# Side-chain replacements in a minibinder against a Flavobacterium YceI-like protein

The site on this target, a lipid/polyisoprenoid-binding YceI-like domain-containing protein from Flavobacterium, poses a mixed chemical problem. A binder must cover nonpolar side chains on loops and a helical segment while accommodating the glutamates, lysine and backbone groups beside them.

Target sequence: MRKIIIMPMLLASFIVFSQEKIVTKSAAITLEASVPSFQPVAGTNSNVTFVLNPATGEVASLALMKGFQFEMALMEEHFNENYMETDKYPKAVFRGQIEGFDIKSLTEDYKDYIIKGKLELHGKSKDIKAAAKITKTGPRITIISDFAVNASDFSIPIPSLIKYKLDDKVKVQIIAVLK

Starting sequence of the 94-residue helical minibinder: SDEGGGTPEENEKVHKKLMKKPLELLFALLKAYYSLKNKKKYNKHIKIAKDLYKDIKSKINKEVKNKKIKKHLFEILNDLKEAMEKIIEKYESQ

All structures and binding effects come from evaluating computer-modelled interfaces, not from measurement. Each variant is compared with the parent sequence, the best design so far, and its replacements are carried forward only if it improves on that parent.

## Ile76→Val and Asp79→Tyr

In binder helix 3, Ile76 touches target Ser37 and Phe38, while Asp79 forms a salt bridge with target Lys163 and a hydrogen bond with Tyr164. Together, the replacements are predicted to strongly disfavor binding. Val76 keeps both partners, but Tyr79 trades the salt bridge for hydrogen bonds to the target backbone. The lost charge pair is a plausible cause, although neither replacement is isolated.

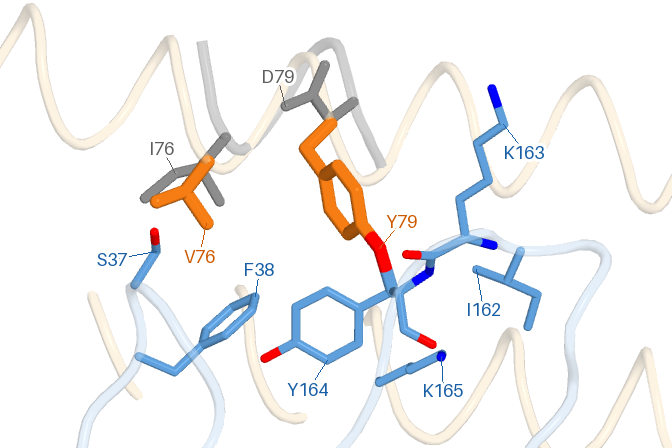
Asp79→Tyr and Ile76→Val near target Phe38, Lys163 and Tyr164, with old side chains gray, new ones orange and target residues blue. Only one of the repeated predictions is pictured each time, with dashes for its possible hydrogen bonds; a bond that most other predictions lack is treated as absent in the text.

## Phe27→Asp

Phe27, in binder helix 1, sits against target Val41, Leu74, Met75 and His78. With aspartate there, predicted affinity decreases sharply. The variant cannot be placed reliably on the target, so its contacts are unknown. Burying a short, charged side chain in this largely nonpolar patch is probably costly.

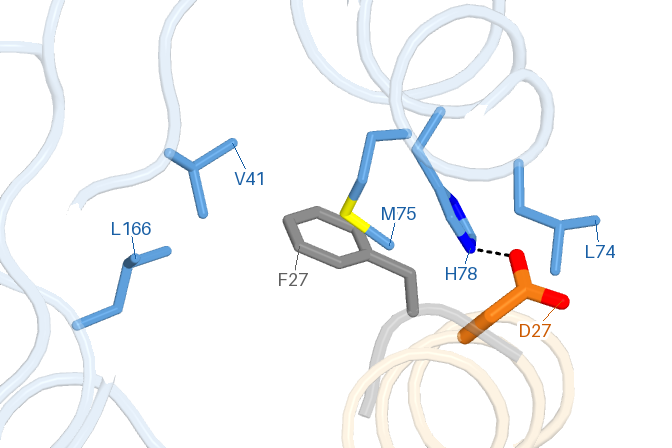
Phe27→Asp with target Val41, Leu74, Met75 and His78.

## Tyr33→Leu

Binder Tyr33, in helix 1, rests on target loop residues Pro159 and Leu161. With leucine in place, the binder is predicted to underperform the parent sequence. Leu33 keeps both partners and adds target Ile162, so the contacts do not explain the decline.

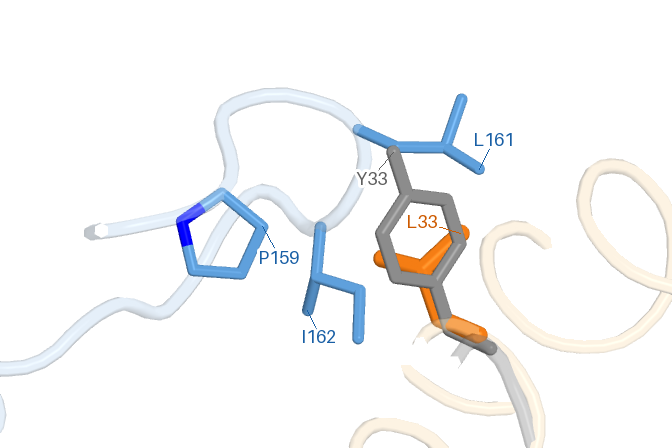
Tyr33→Leu beside target Pro159, Leu161 and Ile162.

## Met19→Leu and Ala28→Phe

In binder helix 1, Met19 contacts target Phe38, and Ala28 grazes target Leu74. The two replacements disfavor binding in the model. Leu19 retains Phe38 and Phe28 reaches Leu74, but binder Lys20 loses target Met72 and binder Phe27 loses target Val41. The new side chains may shift how the helix sits.

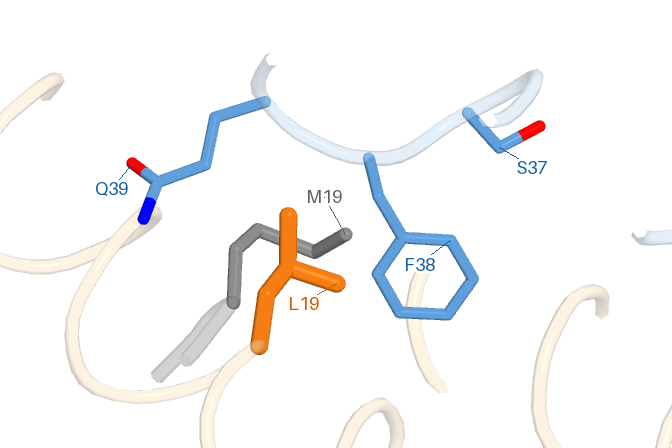
Met19→Leu near target Ser37, Phe38 and Gln39.

## Leu23→Lys

Binder Leu23, in helix 1, lies among target Phe38, Val41, Met72 and Met75. On replacement with lysine, affinity is expected to fall steeply. Lys23 hydrogen-bonds to the backbone of target Gln39 and Pro40 but loses Val41 and Met75. Those bonds probably cannot repay the cost of placing a charge in nonpolar surroundings.

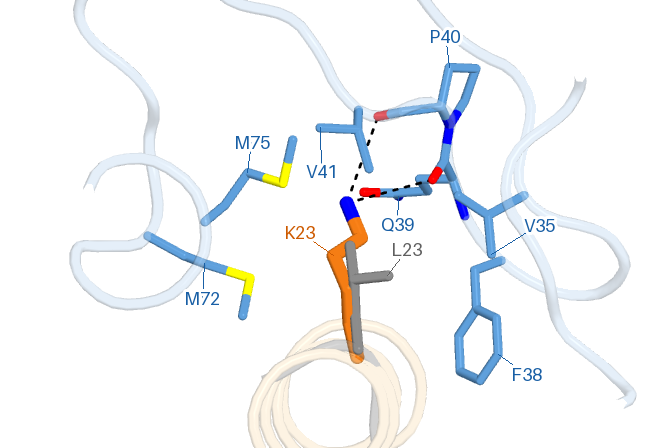
Leu23→Lys among target Phe38, Gln39, Pro40, Val41, Met72 and Met75.

## His45→Tyr

His45, in binder helix 2, only just reaches target Leu74 and Glu77. With tyrosine in place, the binder is predicted to outperform the parent sequence. Tyr45 lies against Leu74 and hydrogen-bonds to Glu77, suggesting that the longer side chain spans a gap and suits both neighbors. This variant becomes the parent.

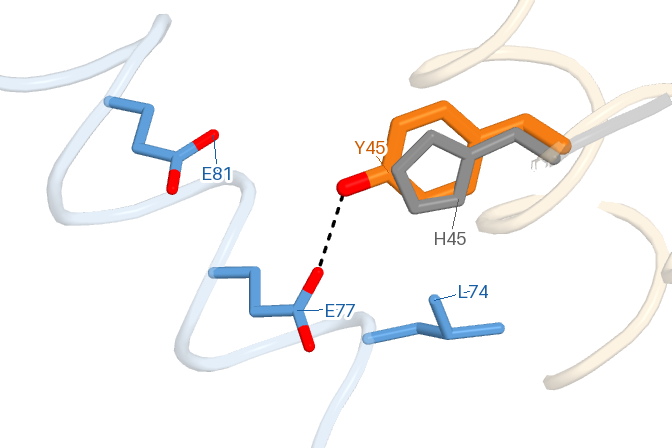
His45→Tyr with target Leu74, Glu77 and Glu81.

## Lys31→Leu

Binder Lys31, in helix 1, touches target Glu77 and His78, pairs with Glu81 and hydrogen-bonds to Asn82. Leucine here has a roughly neutral influence on predicted binding. Leu31 contacts target Leu74, Glu77 and His78, while binder Lys41 takes over the Glu81 salt bridge, which may balance the loss. The parent keeps Lys31.

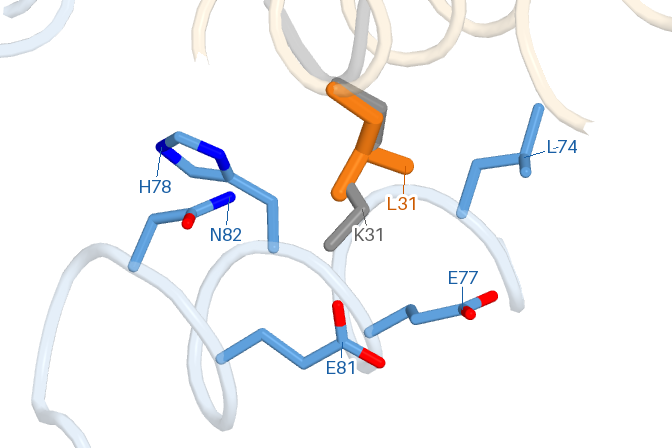
Lys31→Leu beside target Leu74, Glu77, His78, Glu81 and Asn82.

## Met19→Arg and Ala28→Met

Binder Met19 leans on target Phe38, and Ala28 has marginal contact with target Leu74. With both replaced, computed affinity decreases. Arg19 leaves Phe38 for target Gln39, Met28 meets Leu74, and binder Leu23 loses target Met75. Either reduced coverage of Phe38 or added bulk at position 28 could be responsible.

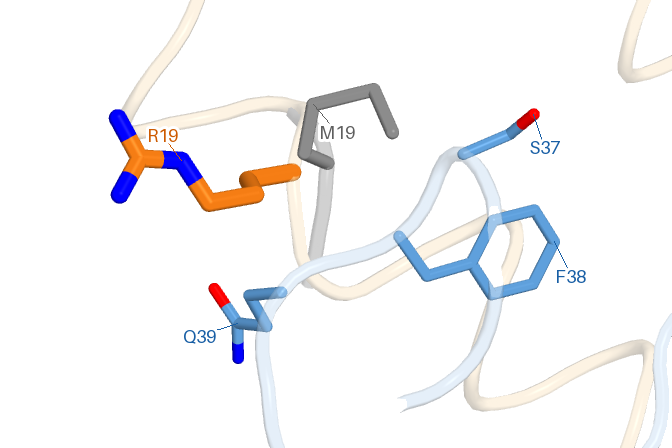
Met19→Arg near target Ser37, Phe38 and Gln39.

## Tyr34→Arg and Leu80→Asn

Tyr34, in binder helix 1, touches target His78, Asn82 and Pro159 and hydrogen-bonds to the Pro157 backbone. Leu80, in helix 3, contacts target Phe38. The double variant falls far below the parent sequence in predicted binding. Arg34 retains only Asn82, and Asn80 lies against target Tyr164. Both replacements remove nonpolar surface, so either may contribute.

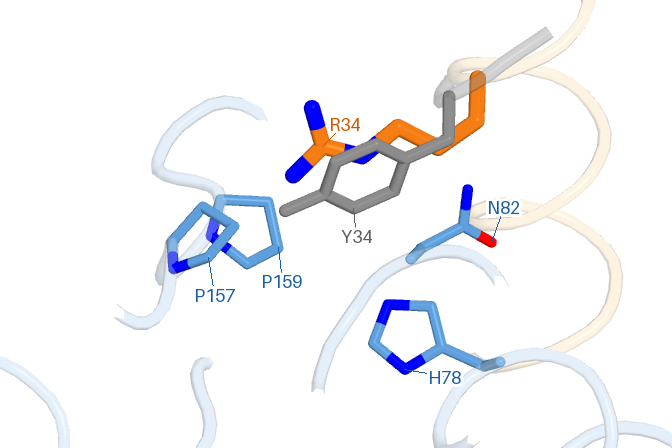
Tyr34→Arg with target His78, Asn82, Pro157 and Pro159.

## Lys31→Leu and Tyr34→Phe

Both binder residues make polar contacts, Lys31 with target Glu81 and Asn82, and Tyr34 with the target Pro157 backbone. The combined replacements are predicted to favor binding. Phe34 nestles against target His78, Asn82, Pro157 and Pro159, Leu31 reaches Leu74, and binder Lys41 again pairs with Glu81. Because Lys31→Leu alone is neutral, the gain points to Phe34, at least alongside Leu31, perhaps because the ring is easier to bury without its hydroxyl. Both replacements are carried forward.

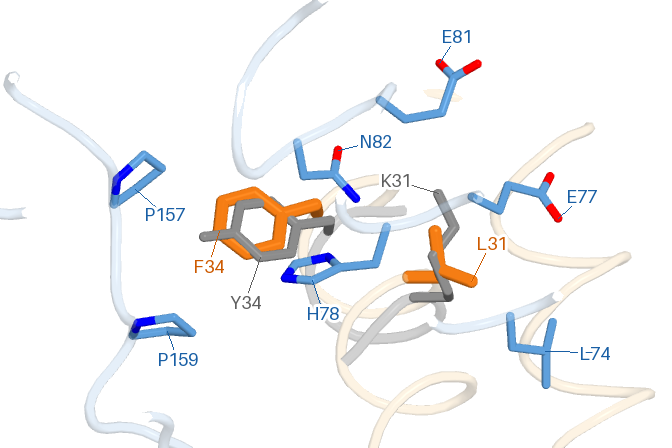
Lys31→Leu and Tyr34→Phe with target Leu74, His78, Asn82, Pro157 and Pro159.

## Pro22→Leu and Tyr33→Lys

In binder helix 1, Pro22 touches target Phe38, and Tyr33 covers target Pro159 and Leu161. With these replacements, affinity is expected to increase. Leu22 keeps Phe38, Lys33 hydrogen-bonds to the target Ser160 backbone, and binder Leu26, Leu29 and Ala83 gain contact with Leu161. Removing proline may steady the helix, or the loop may fit better, but the effects cannot be separated. Both replacements enter the parent sequence.

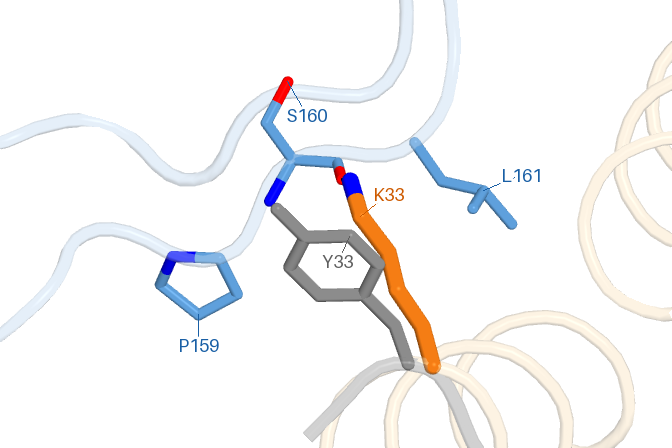
Tyr33→Lys beside target Pro159, Ser160 and Leu161.

## Leu31→Arg and Ala83→Ser

Binder Leu31 contacts target Leu74, Glu77 and His78, while Ala83, in helix 3, faces target Leu161 and Ile162. With arginine and serine in place, the modelled binder underperforms the parent sequence. Arg31 loses Leu74 but forms salt bridges with target Glu77 and Glu81 and a hydrogen bond with Asn82. Ser83 keeps its nonpolar neighbors. Stripping water from either polar side chain may outweigh the new bonds.

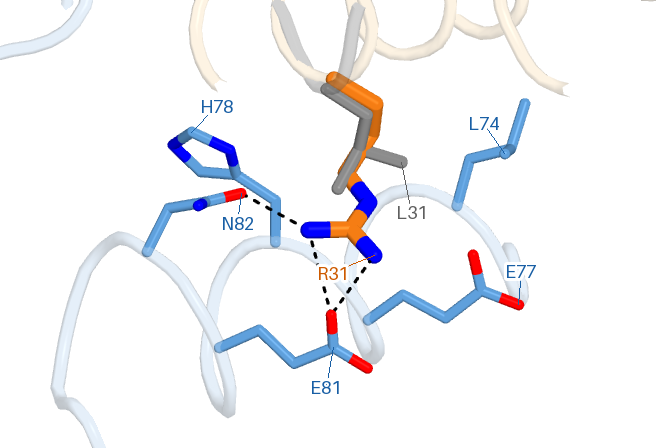
Leu31→Arg near target Leu74, Glu77, Glu81 and Asn82.

## Lys20→Ala

Binder Lys20, in helix 1, forms a salt bridge with target Glu71 and touches Met72. Shortening it to alanine has little influence on predicted binding. Ala20 merely brushes target Gln39 and Met72, which suggests that the salt bridge contributes little overall. Lys20 stays.

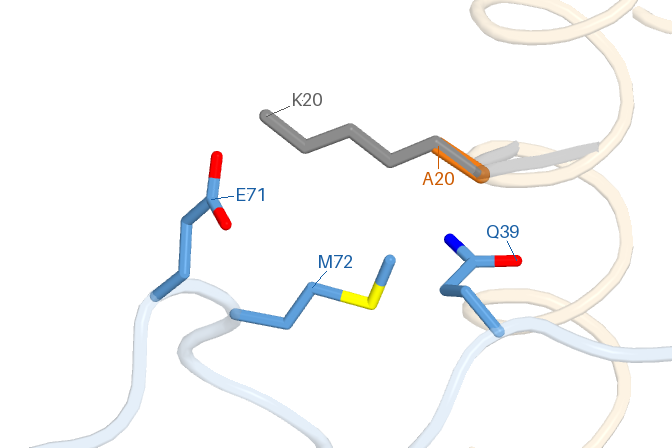
Lys20→Ala with target Gln39, Glu71 and Met72.

## Leu31→Ile

Binder Leu31 lies along target Leu74, Glu77 and His78. When its isomer takes its place, predicted affinity decreases. Ile31 has the same partners, so its own contacts offer no explanation. Branching nearer the backbone may disturb the helix, consistent with binder Lys20 losing target Met72 and binder Leu23 losing target Met75.

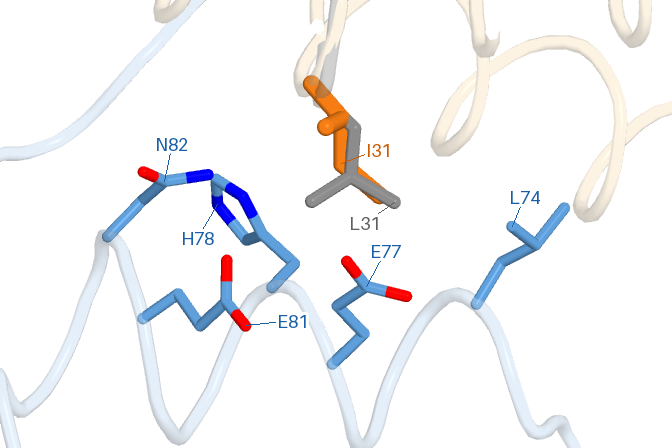
Leu31→Ile beside target Leu74, Glu77 and His78.

## Phe27→Leu and Phe34→Gln

Binder Phe27 spans target Val41, Leu74, Met75 and His78, while Phe34 in this parent touches target Asn82. With both rings replaced, the binder is predicted to underperform the parent sequence by a wide margin. Leu27 no longer reaches Val41, although its backbone hydrogen-bonds to His78, and Gln34 bonds to Asn82. Lost aromatic packing at either position probably outweighs these additions.

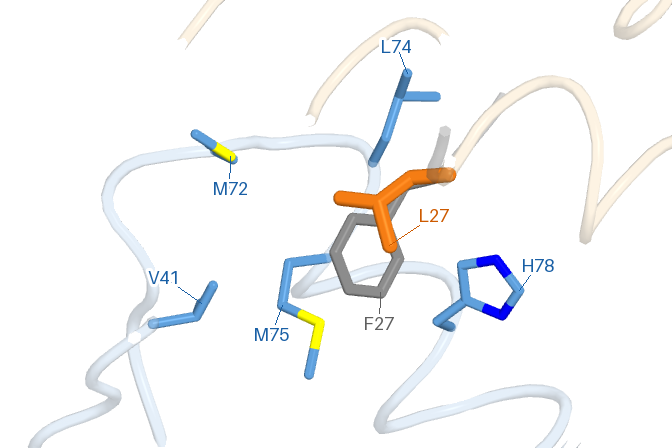
Phe27→Leu among target Val41, Leu74, Met75 and His78.

## Leu23→Met and Leu30→Ile

In binder helix 1, Leu23 contacts target Phe38, Gln39, Met72 and Met75, and Leu30 contacts target Pro159 and Ser160. The pair of replacements is approximately neutral for computed binding. Met23 adds target Val35, while Ile30 exchanges Ser160 for target His78. Similar nonpolar side chains appear to serve comparably, and the parent is unchanged.

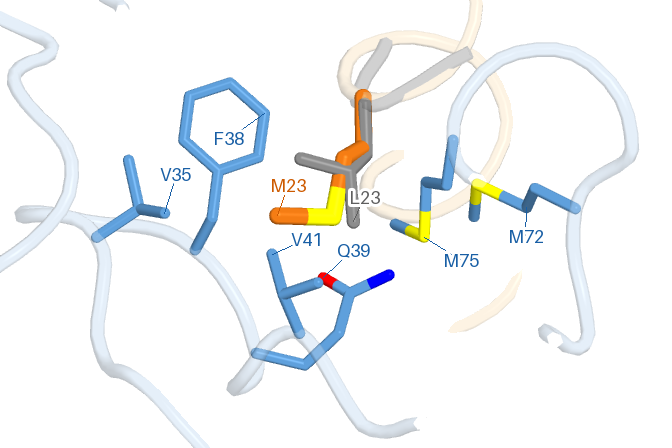
Leu23→Met with target Val35, Phe38, Met72 and Met75.

## Ala28→Trp and Ile76→Tyr

Binder Ala28 scarcely meets target Leu74, and Ile76 rests on target Phe38. With both enlarged, affinity is expected to drop greatly. Trp28 contacts Leu74, and Tyr76 hydrogen-bonds to target Ser37 and reaches Tyr164. However, binder Lys20, Leu23 and Leu31 lose target Met72, Met75 and Glu77, respectively. One or both rings may push helix 1 out of position.

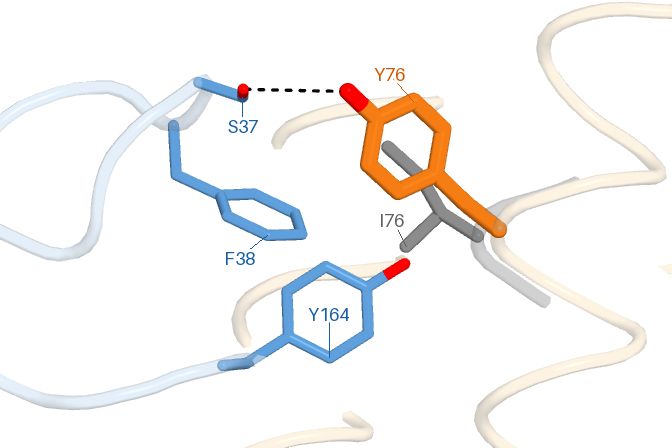
Ile76→Tyr near target Ser37, Phe38 and Tyr164.

## Leu26→Phe and Asp55→Glu

Leu26, in binder helix 1, touches target Leu161 and Tyr164, whereas Asp55, in helix 2, has no consistent target partner. With both replacements, the binder roughly matches the parent sequence in predicted binding. Phe26 adds target Val35, Glu55 remains unengaged, and binder Phe27 exchanges target Val41 for Met72. Gains and losses may cancel, and neither replacement is kept.

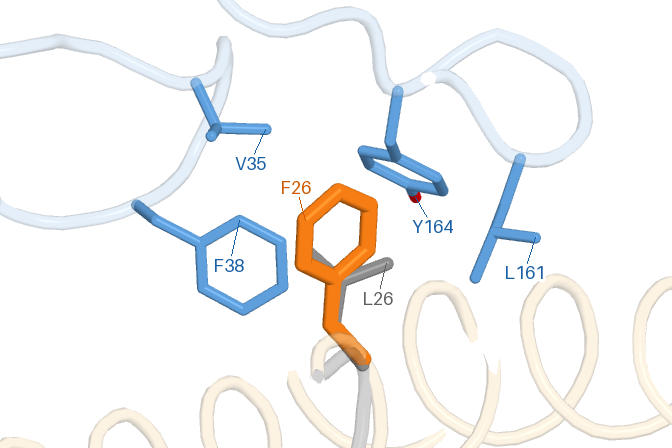
Leu26→Phe beside target Val35, Leu161 and Tyr164.

## The final design and what the target favors

The best design combines Pro22→Leu, Lys31→Leu, Tyr33→Lys, Tyr34→Phe and His45→Tyr. It is predicted to bind far better than the starting design, and its interface is modelled with confidence.

Final sequence: SDEGGGTPEENEKVHKKLMKKLLELLFALLLAKFSLKNKKKYNKYIKIAKDLYKDIKSKINKEVKNKKIKKHLFEILNDLKEAMEKIIEKYESQ

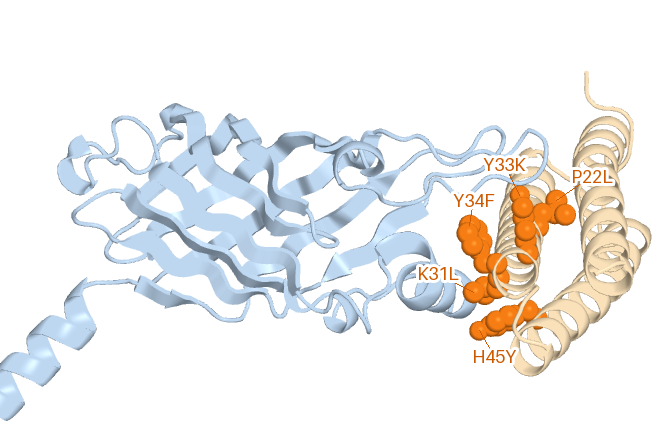
The final complex, with the target pale blue, the binder pale orange and side chains that differ from the start as orange spheres.

The predictions favor a nonpolar face on binder helix 1. At its center, Phe27 and a leucine or methionine at position 23 cover the patch around target Met75. Leucine is preferred to isoleucine at position 31, with phenylalanine nearby at 34. Binder Met19, Leu22 and Ile76 surround target Phe38, while Leu26, Leu29, Leu30 and Ala83 meet the target loop from Pro159 to Tyr164.

Polar contacts flank this face: binder Tyr45 with target Glu77, Lys41 with Glu81, Lys33 with the Ser160 backbone, and Asp79 with Lys163 and Tyr164. Of these, only Tyr45 has a predicted benefit shown in isolation.

The predictions disfavor burying charge at binder positions 23 and 27. Paired replacements, which are less conclusive, also argue against enlarging Ala28, removing the ring at 34, giving up Asp79, or making positions 80 and 83 polar. Extra hydrogen bonds and salt bridges are generally not expected to make up for lost nonpolar packing at the center of this interface.